# A nanobody against bacterial TsaE

The target is the tRNA threonylcarbamoyladenosine biosynthesis protein TsaE: MLSVITKSEKETQKFAYEFAKKLNLEQLPVIIKLIGEVGSGKTTFTRGFLKFFNIENVRSPSFTIINEYNVNSLKIYHIDFYRLKGFEFENLGIDEILMRKAIIIIEWAQNVNLNFEKTIDIKFEILSENERKITIFF

The starting nanobody is: QVQLVESGGGLVQPGGSLRLSCVDSRSFFGLPGANWYRQAPGKERELVAALTSGGSTNYADSVKGRFTISRDNAKNTVYLQMRDLKPEDTAVYYCNLDLGFLGATGPWGQGTQVTVSS

The site on the target combines a helical face (E11, K14, F15, E18, F19, K22), the adjoining loop (L23, N24, Q27), strand residues such as L2, V30 and I120, and loop residues M1, K118, T119 and F138. The nanobody initially addresses it through CDR1 and CDR3, with one hydrogen bond from CDR2. Numbering is sequential along each chain and follows no antibody scheme.

All structures and binding effects here come from prediction, not from experiment. Each mutant is built on and compared with the reference, the leading design at that point.

## F29L and S53T

F29 in CDR1 rests against target F19, K22 and F138, while S53 in CDR2 hydrogen-bonds to target K22. Replacing them with leucine and threonine is predicted to be deleterious. The mutant cannot be placed reliably on the target. Loss of the aromatic ring may weaken a hydrophobic anchor, but the threonine could also be responsible.

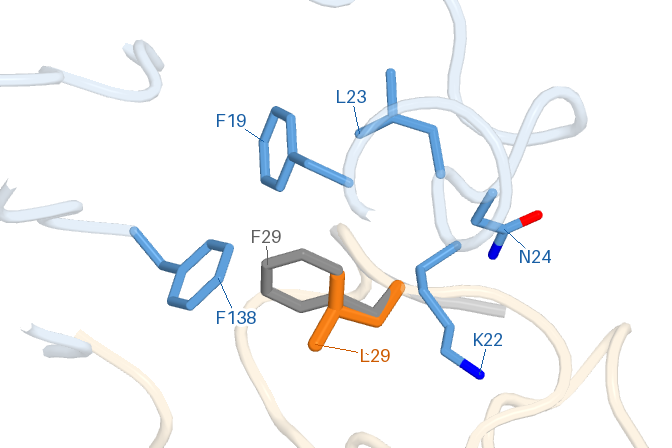
F29L near target F19, K22 and F138, with the old side chain gray, the new one orange and target residues blue. Dashes in these pictures mark polar contacts in a single prediction; a bond that most other predictions lack is treated as absent in the text.

## L102D and T105E

Two acids enter CDR3, replacing L102, which touches target L2, F15, E18, F19 and K22, and T105, which touches target F138. The change is predicted to be neutral, and the reference stays. D102 only grazes target S3 and V4, and E105 grazes target M1. New contacts from binder F29 to target L23, and from binder L99 to target K22 and F138, may offset the losses.

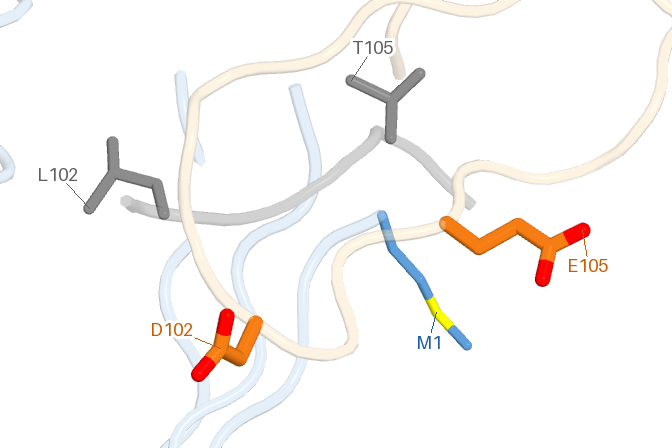
L102D and T105E near target M1, with the old binder laid onto the new pose.

## P32I

P32 in CDR1 has no consistent contact with the target. With isoleucine here, predicted affinity rises sharply, and the mutant becomes the reference.

I32 lies against target F138, and the pose shifts. Binder L31 reaches target L23, and backbone hydrogen bonds are redistributed: binder S27 moves from target N24 to K118, while binder G30 replaces F28 as a partner of target N24. Isoleucine probably supplies nonpolar surface while freeing the backbone from the proline ring.

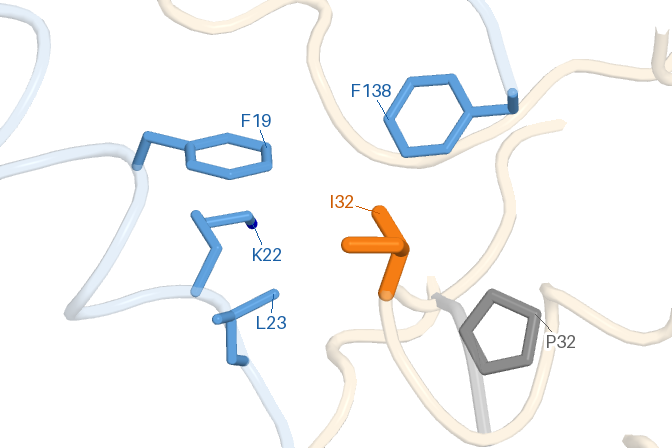
P32I near target F19, K22, L23 and F138, with the old binder laid onto the new pose.

## F28W and L102M

F28 in CDR1 sits against target K118, I120 and F138, and L102 in CDR3 now meets target L2 and F15. The tryptophan and methionine mutant outperforms the reference in silico and replaces it.

W28 retains its predecessor's partners and adds target T119, while M102 lies along target E11, K14 and F15. Binder I32 also gains target L23, and binder L99 gains target F19. A broader ring and a flexible chain may each cover more surface, though their contributions cannot be separated.

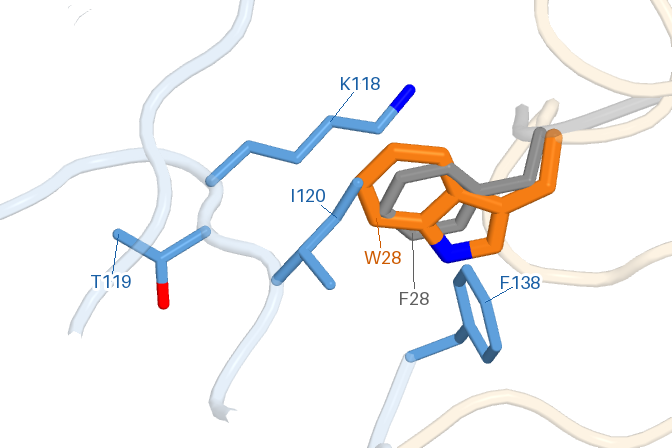
F28W beside target K118, T119, I120 and F138.

## F101M and P107V

In CDR3, F101 covers target F15, E18, F19 and K22, and P107 touches target M1. Methionine and valine at these positions are expected to hurt. V107 keeps the M1 contact, but M101 finds no stable partner. Uncovering the helical face is the likelier cause, although the lost proline may matter too.

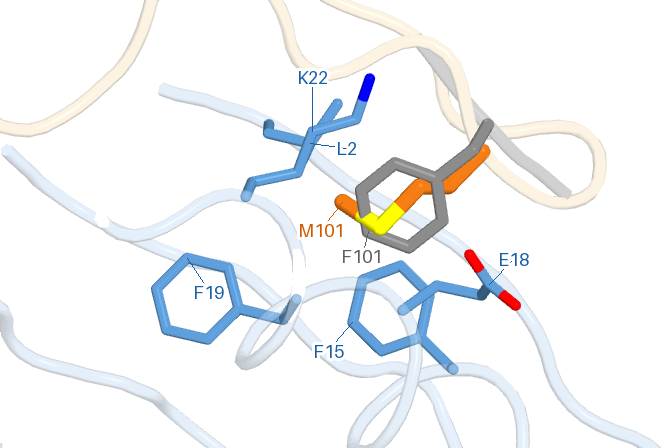
F101M with target L2, F15, E18, F19 and K22.

## W28D and S53Y

Aspartate replaces W28, which spans target K118, T119, I120 and F138. Tyrosine replaces S53, which hydrogen-bonds to the backbone of target K22 and touches target N24. Predicted affinity falls steeply, and no dependable pose emerges. A small acid is probably a poor match for a largely nonpolar patch, and tyrosine may crowd the space that serine occupies.

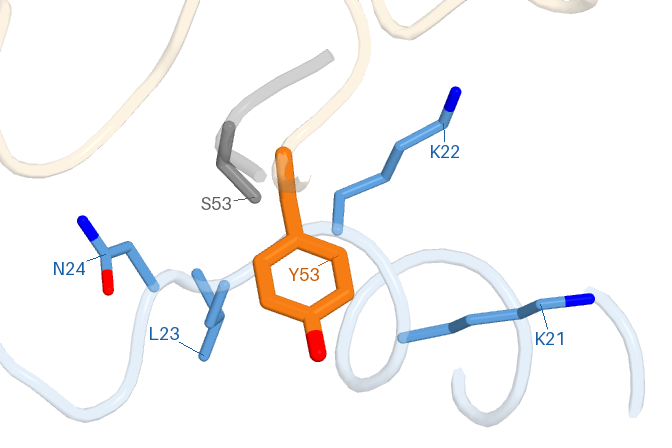
S53Y near target K21, K22, L23 and N24, with the mutant laid onto the earlier pose.

## L31I and A104Y

L31 in CDR1 nestles among target L23, Q27 and V30 and shares a backbone hydrogen bond with target N24. A104 in CDR3 touches target L2. The isoleucine and tyrosine mutant is inferior by the score.

I31 keeps the hydrogen bond but loses target L23, and Y104 meets target M1 instead of L2. Despite some gains elsewhere, binder I32, L99 and F101 lose target L23, F19 and F15, respectively. The hydrophobic center of the interface appears to loosen.

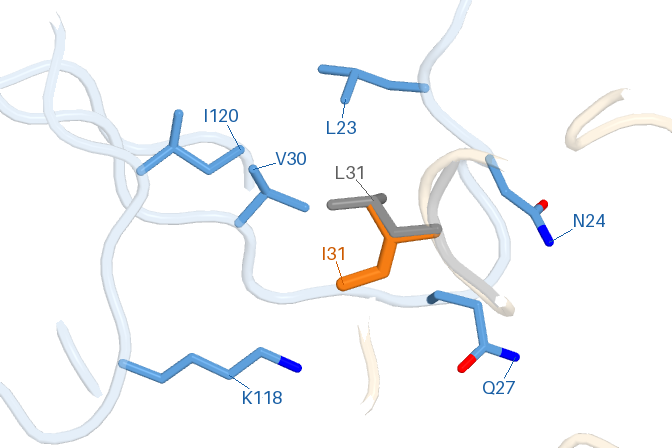
L31I among target L23, N24, Q27, V30, K118 and I120.

## L31I and M102P

Isoleucine again replaces L31, the neighbor of target L23, Q27 and V30, while proline replaces M102, which lies along target E11, K14 and F15. The pair is predicted to be strongly deleterious. I31 loses target L23 and V30, and P102 leaves the helix and merely brushes target V4. Proline probably both shortens the reach of CDR3 and constrains its backbone.

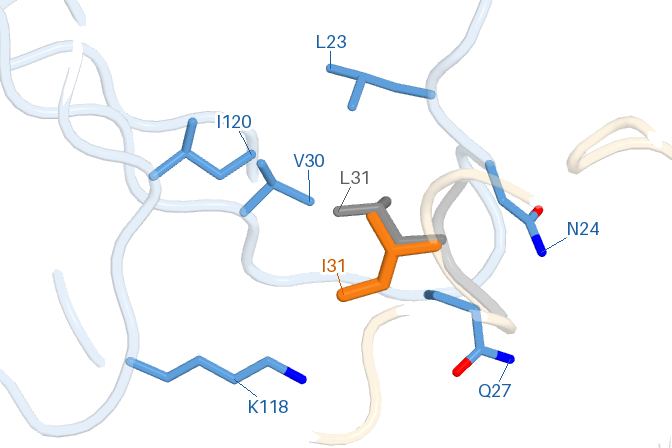
L31I with target L23, N24, Q27, V30, K118 and I120.

## A104I and P107L

A104 and P107, which touch target L2 and M1 respectively, become isoleucine and leucine. This mutant underperforms in silico. I104 has no lasting contact and L107 scarcely reaches target M1. Binder M102 gains target L2 and F19, but binder L99 loses target F19 and K22, and binder I32 loses target L23. The larger residues may reshape CDR3 without fitting the surface.

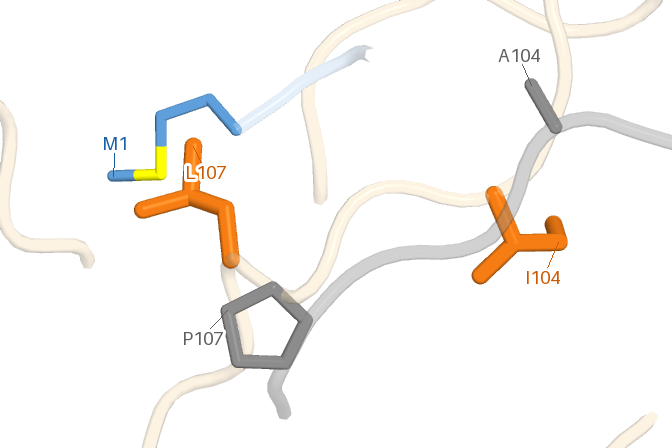
A104I and P107L near target M1, with the old binder laid onto the new pose.

## G100R and F101I

G100, which makes no regular contact, becomes arginine, and F101, which covers target F15, E18, F19 and K22, becomes isoleucine. The combination is expected to help, and it is adopted as the reference.

I101 keeps the same partners, so an aromatic ring seems unnecessary here. R100 lies near the like charge of target K22, which would ordinarily be unfavorable. The contacts do not explain the gain, and neither substitution can be credited alone.

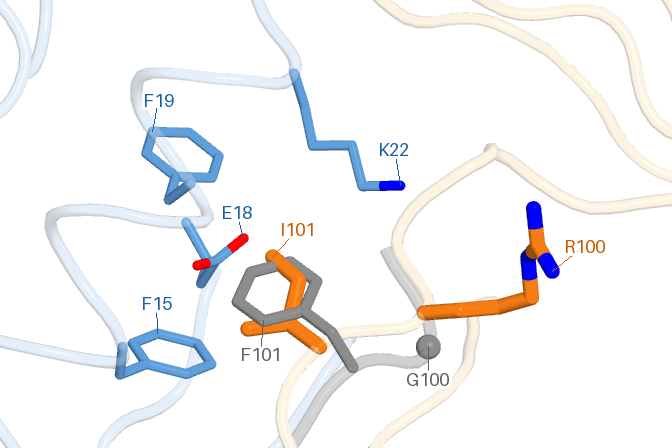
G100R and F101I beside target F15, E18, F19 and K22.

## I32F

I32, in contact with target L23 and F138, becomes phenylalanine. Predicted affinity is essentially unchanged, so isoleucine is retained. F32 additionally reaches target F19 and I120, while binder R100 and I101 both withdraw from target K22. The position appears to accept either hydrophobic shape, and wider contact brings no evident advantage.

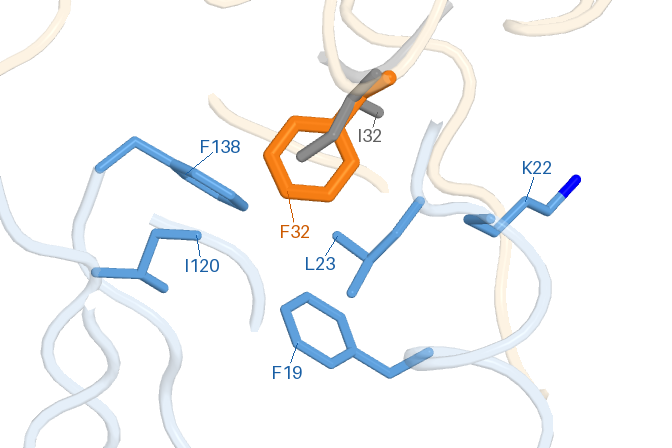
I32F among target F19, K22, L23, I120 and F138.

## L31I and M102L

L31, still against target L23, Q27 and V30, becomes isoleucine, and M102, now touching only target F15, reverts to leucine. Predicted affinity falls. L102 holds target F15 and adds K14, whereas I31 loses target L23 and V30.

Every mutant containing I31 loses its contact with target L23 and ranks below its reference. Branching close to the backbone may limit its reach, although L31I is never tested alone.

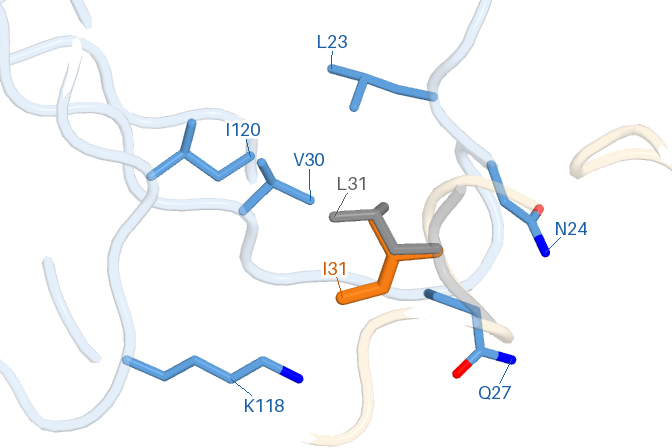
L31I beside target L23, N24, Q27, V30, K118 and I120.

## R26W and L99Y

R26 in CDR1 makes a backbone hydrogen bond to target K118, and L99 in CDR3 sits among target L2, F19, K22 and F138. With tryptophan and tyrosine in their places, the mutant is far inferior by the score. Its binding mode is unresolved. Tyrosine may be too bulky or polar for the space leucine fills, and removing the arginine may add to the cost.

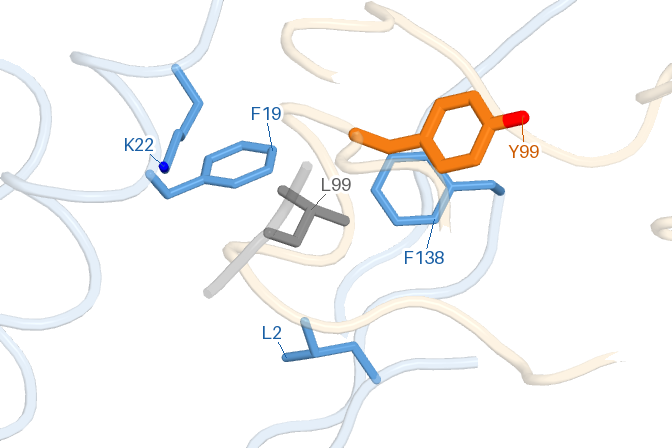
L99Y near target L2, F19, K22 and F138, with the mutant laid onto the earlier pose.

## L97S and R100I

In CDR3, serine replaces L97, which leans on target F138, and isoleucine replaces R100, which lies close to target K22. These substitutions are predicted to be deleterious. S97 hardly contacts target F138, and I100 only skims target L2 and K22. Removing the like-charge pairing is evidently not enough, perhaps because serine leaves the aromatic ring less well covered.

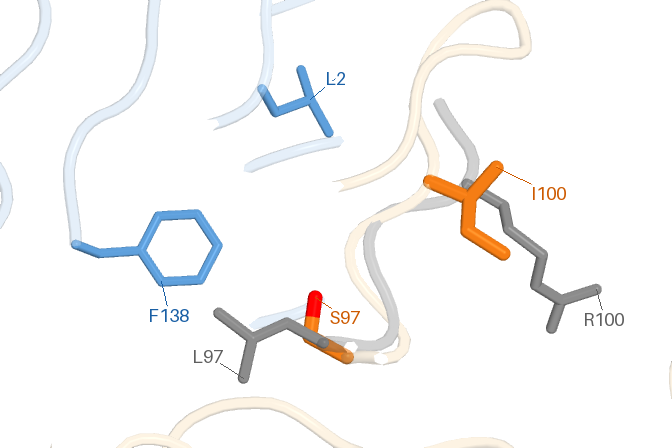
L97S and R100I near target L2 and F138.

## R26Y

R26, whose link to the target is a backbone hydrogen bond with K118, becomes tyrosine. The single substitution is expected to hurt. Y26 preserves that bond, so the contacts offer no explanation. Arginine may contribute through loop conformation or longer-range electrostatics.

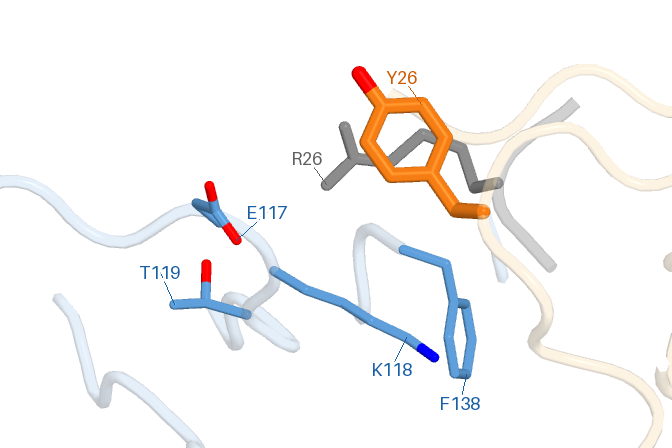
R26Y beside target E117, K118, T119 and F138.

## G30S and R100K

G30 in CDR1, joined to target N24 by a backbone hydrogen bond, becomes serine, and R100, near target K22, becomes lysine. The mutant is on a par with the reference by the score and is not carried forward. S30 keeps the bond and adds one to target Q27, while K100 has no persistent contact. Binder I32 loses target L23 and binder I101 loses target K22, which may cancel any benefit.

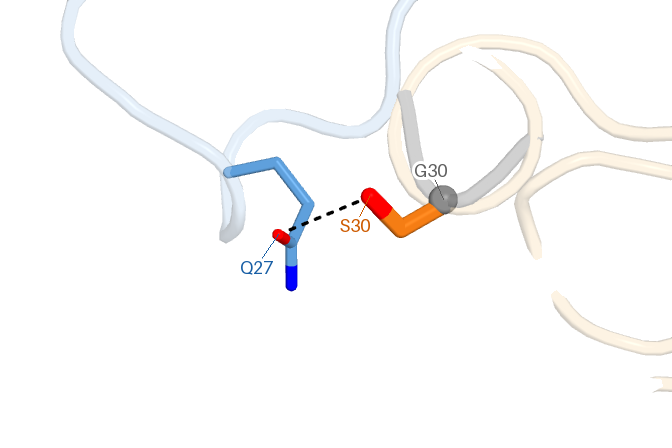
G30S beside target Q27.

## I32E

Glutamate replaces I32, which rests on target L23 and F138. Predicted affinity drops sharply, and the complex can no longer be modelled with confidence. Burying a carboxylate against these nonpolar residues would cost hydration with little in return, consistent with the tolerance for both isoleucine and phenylalanine here.

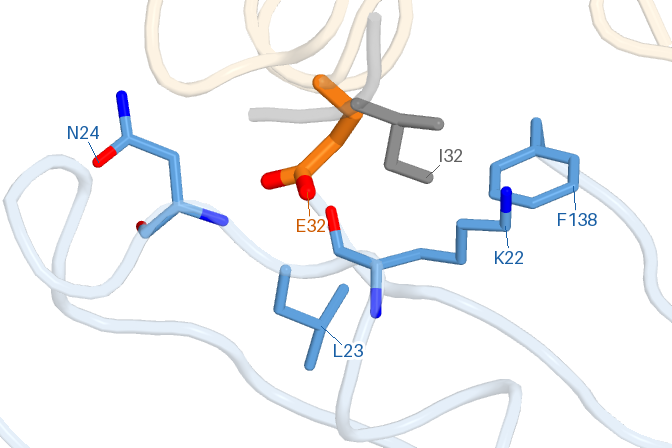
I32E near target K22, L23, N24 and F138, with the mutant laid onto the earlier pose.

## The final design and the preferences of the site

The best design carries F28W, P32I, G100R, F101I and L102M. It is far superior to the starting nanobody by the score, and its interface is predicted with confidence.

Its sequence is: QVQLVESGGGLVQPGGSLRLSCVDSRSWFGLIGANWYRQAPGKERELVAALTSGGSTNYADSVKGRFTISRDNAKNTVYLQMRDLKPEDTAVYYCNLDLRIMGATGPWGQGTQVTVSS

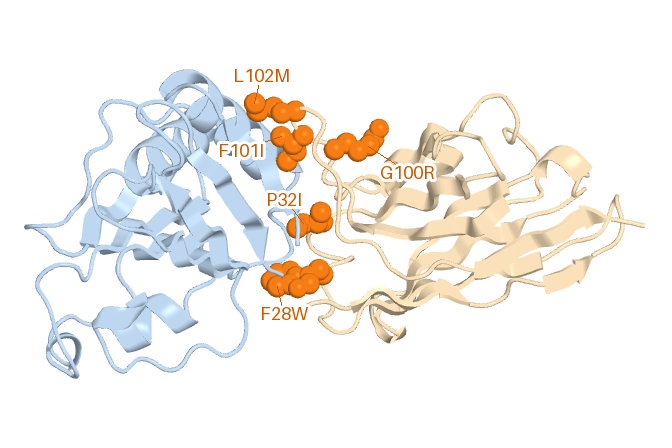
The final complex, with the target pale blue, the binder pale orange and side chains that differ from the start as orange spheres.

The predictions favor hydrophobic coverage of target F138 and the nearby F19, L23 and I120. The clearest requirement is a sizeable nonpolar residue at binder position 32, either isoleucine or phenylalanine. Paired substitutions also support a large aromatic at 28 and leucines at 31, 97 and 99. Against the target helix, isoleucine or phenylalanine suits binder position 101 and methionine suits 102.

Polar contacts frame this core. In the model, CDR1 forms backbone hydrogen bonds with target N24 and K118, binder S53 bonds to the backbone of target K22, and binder D98 forms a salt bridge with the same lysine. Binder position 26 favors arginine over tyrosine, and 100 accommodates a basic residue, both for unclear reasons.

The predictions most clearly disfavor glutamate or proline at binder position 32. On the less certain evidence of double mutants, they also argue against an acid at 28, isoleucine at 31, methionine at 101, proline at 102, and added bulk at 53, 99, 104 or 107.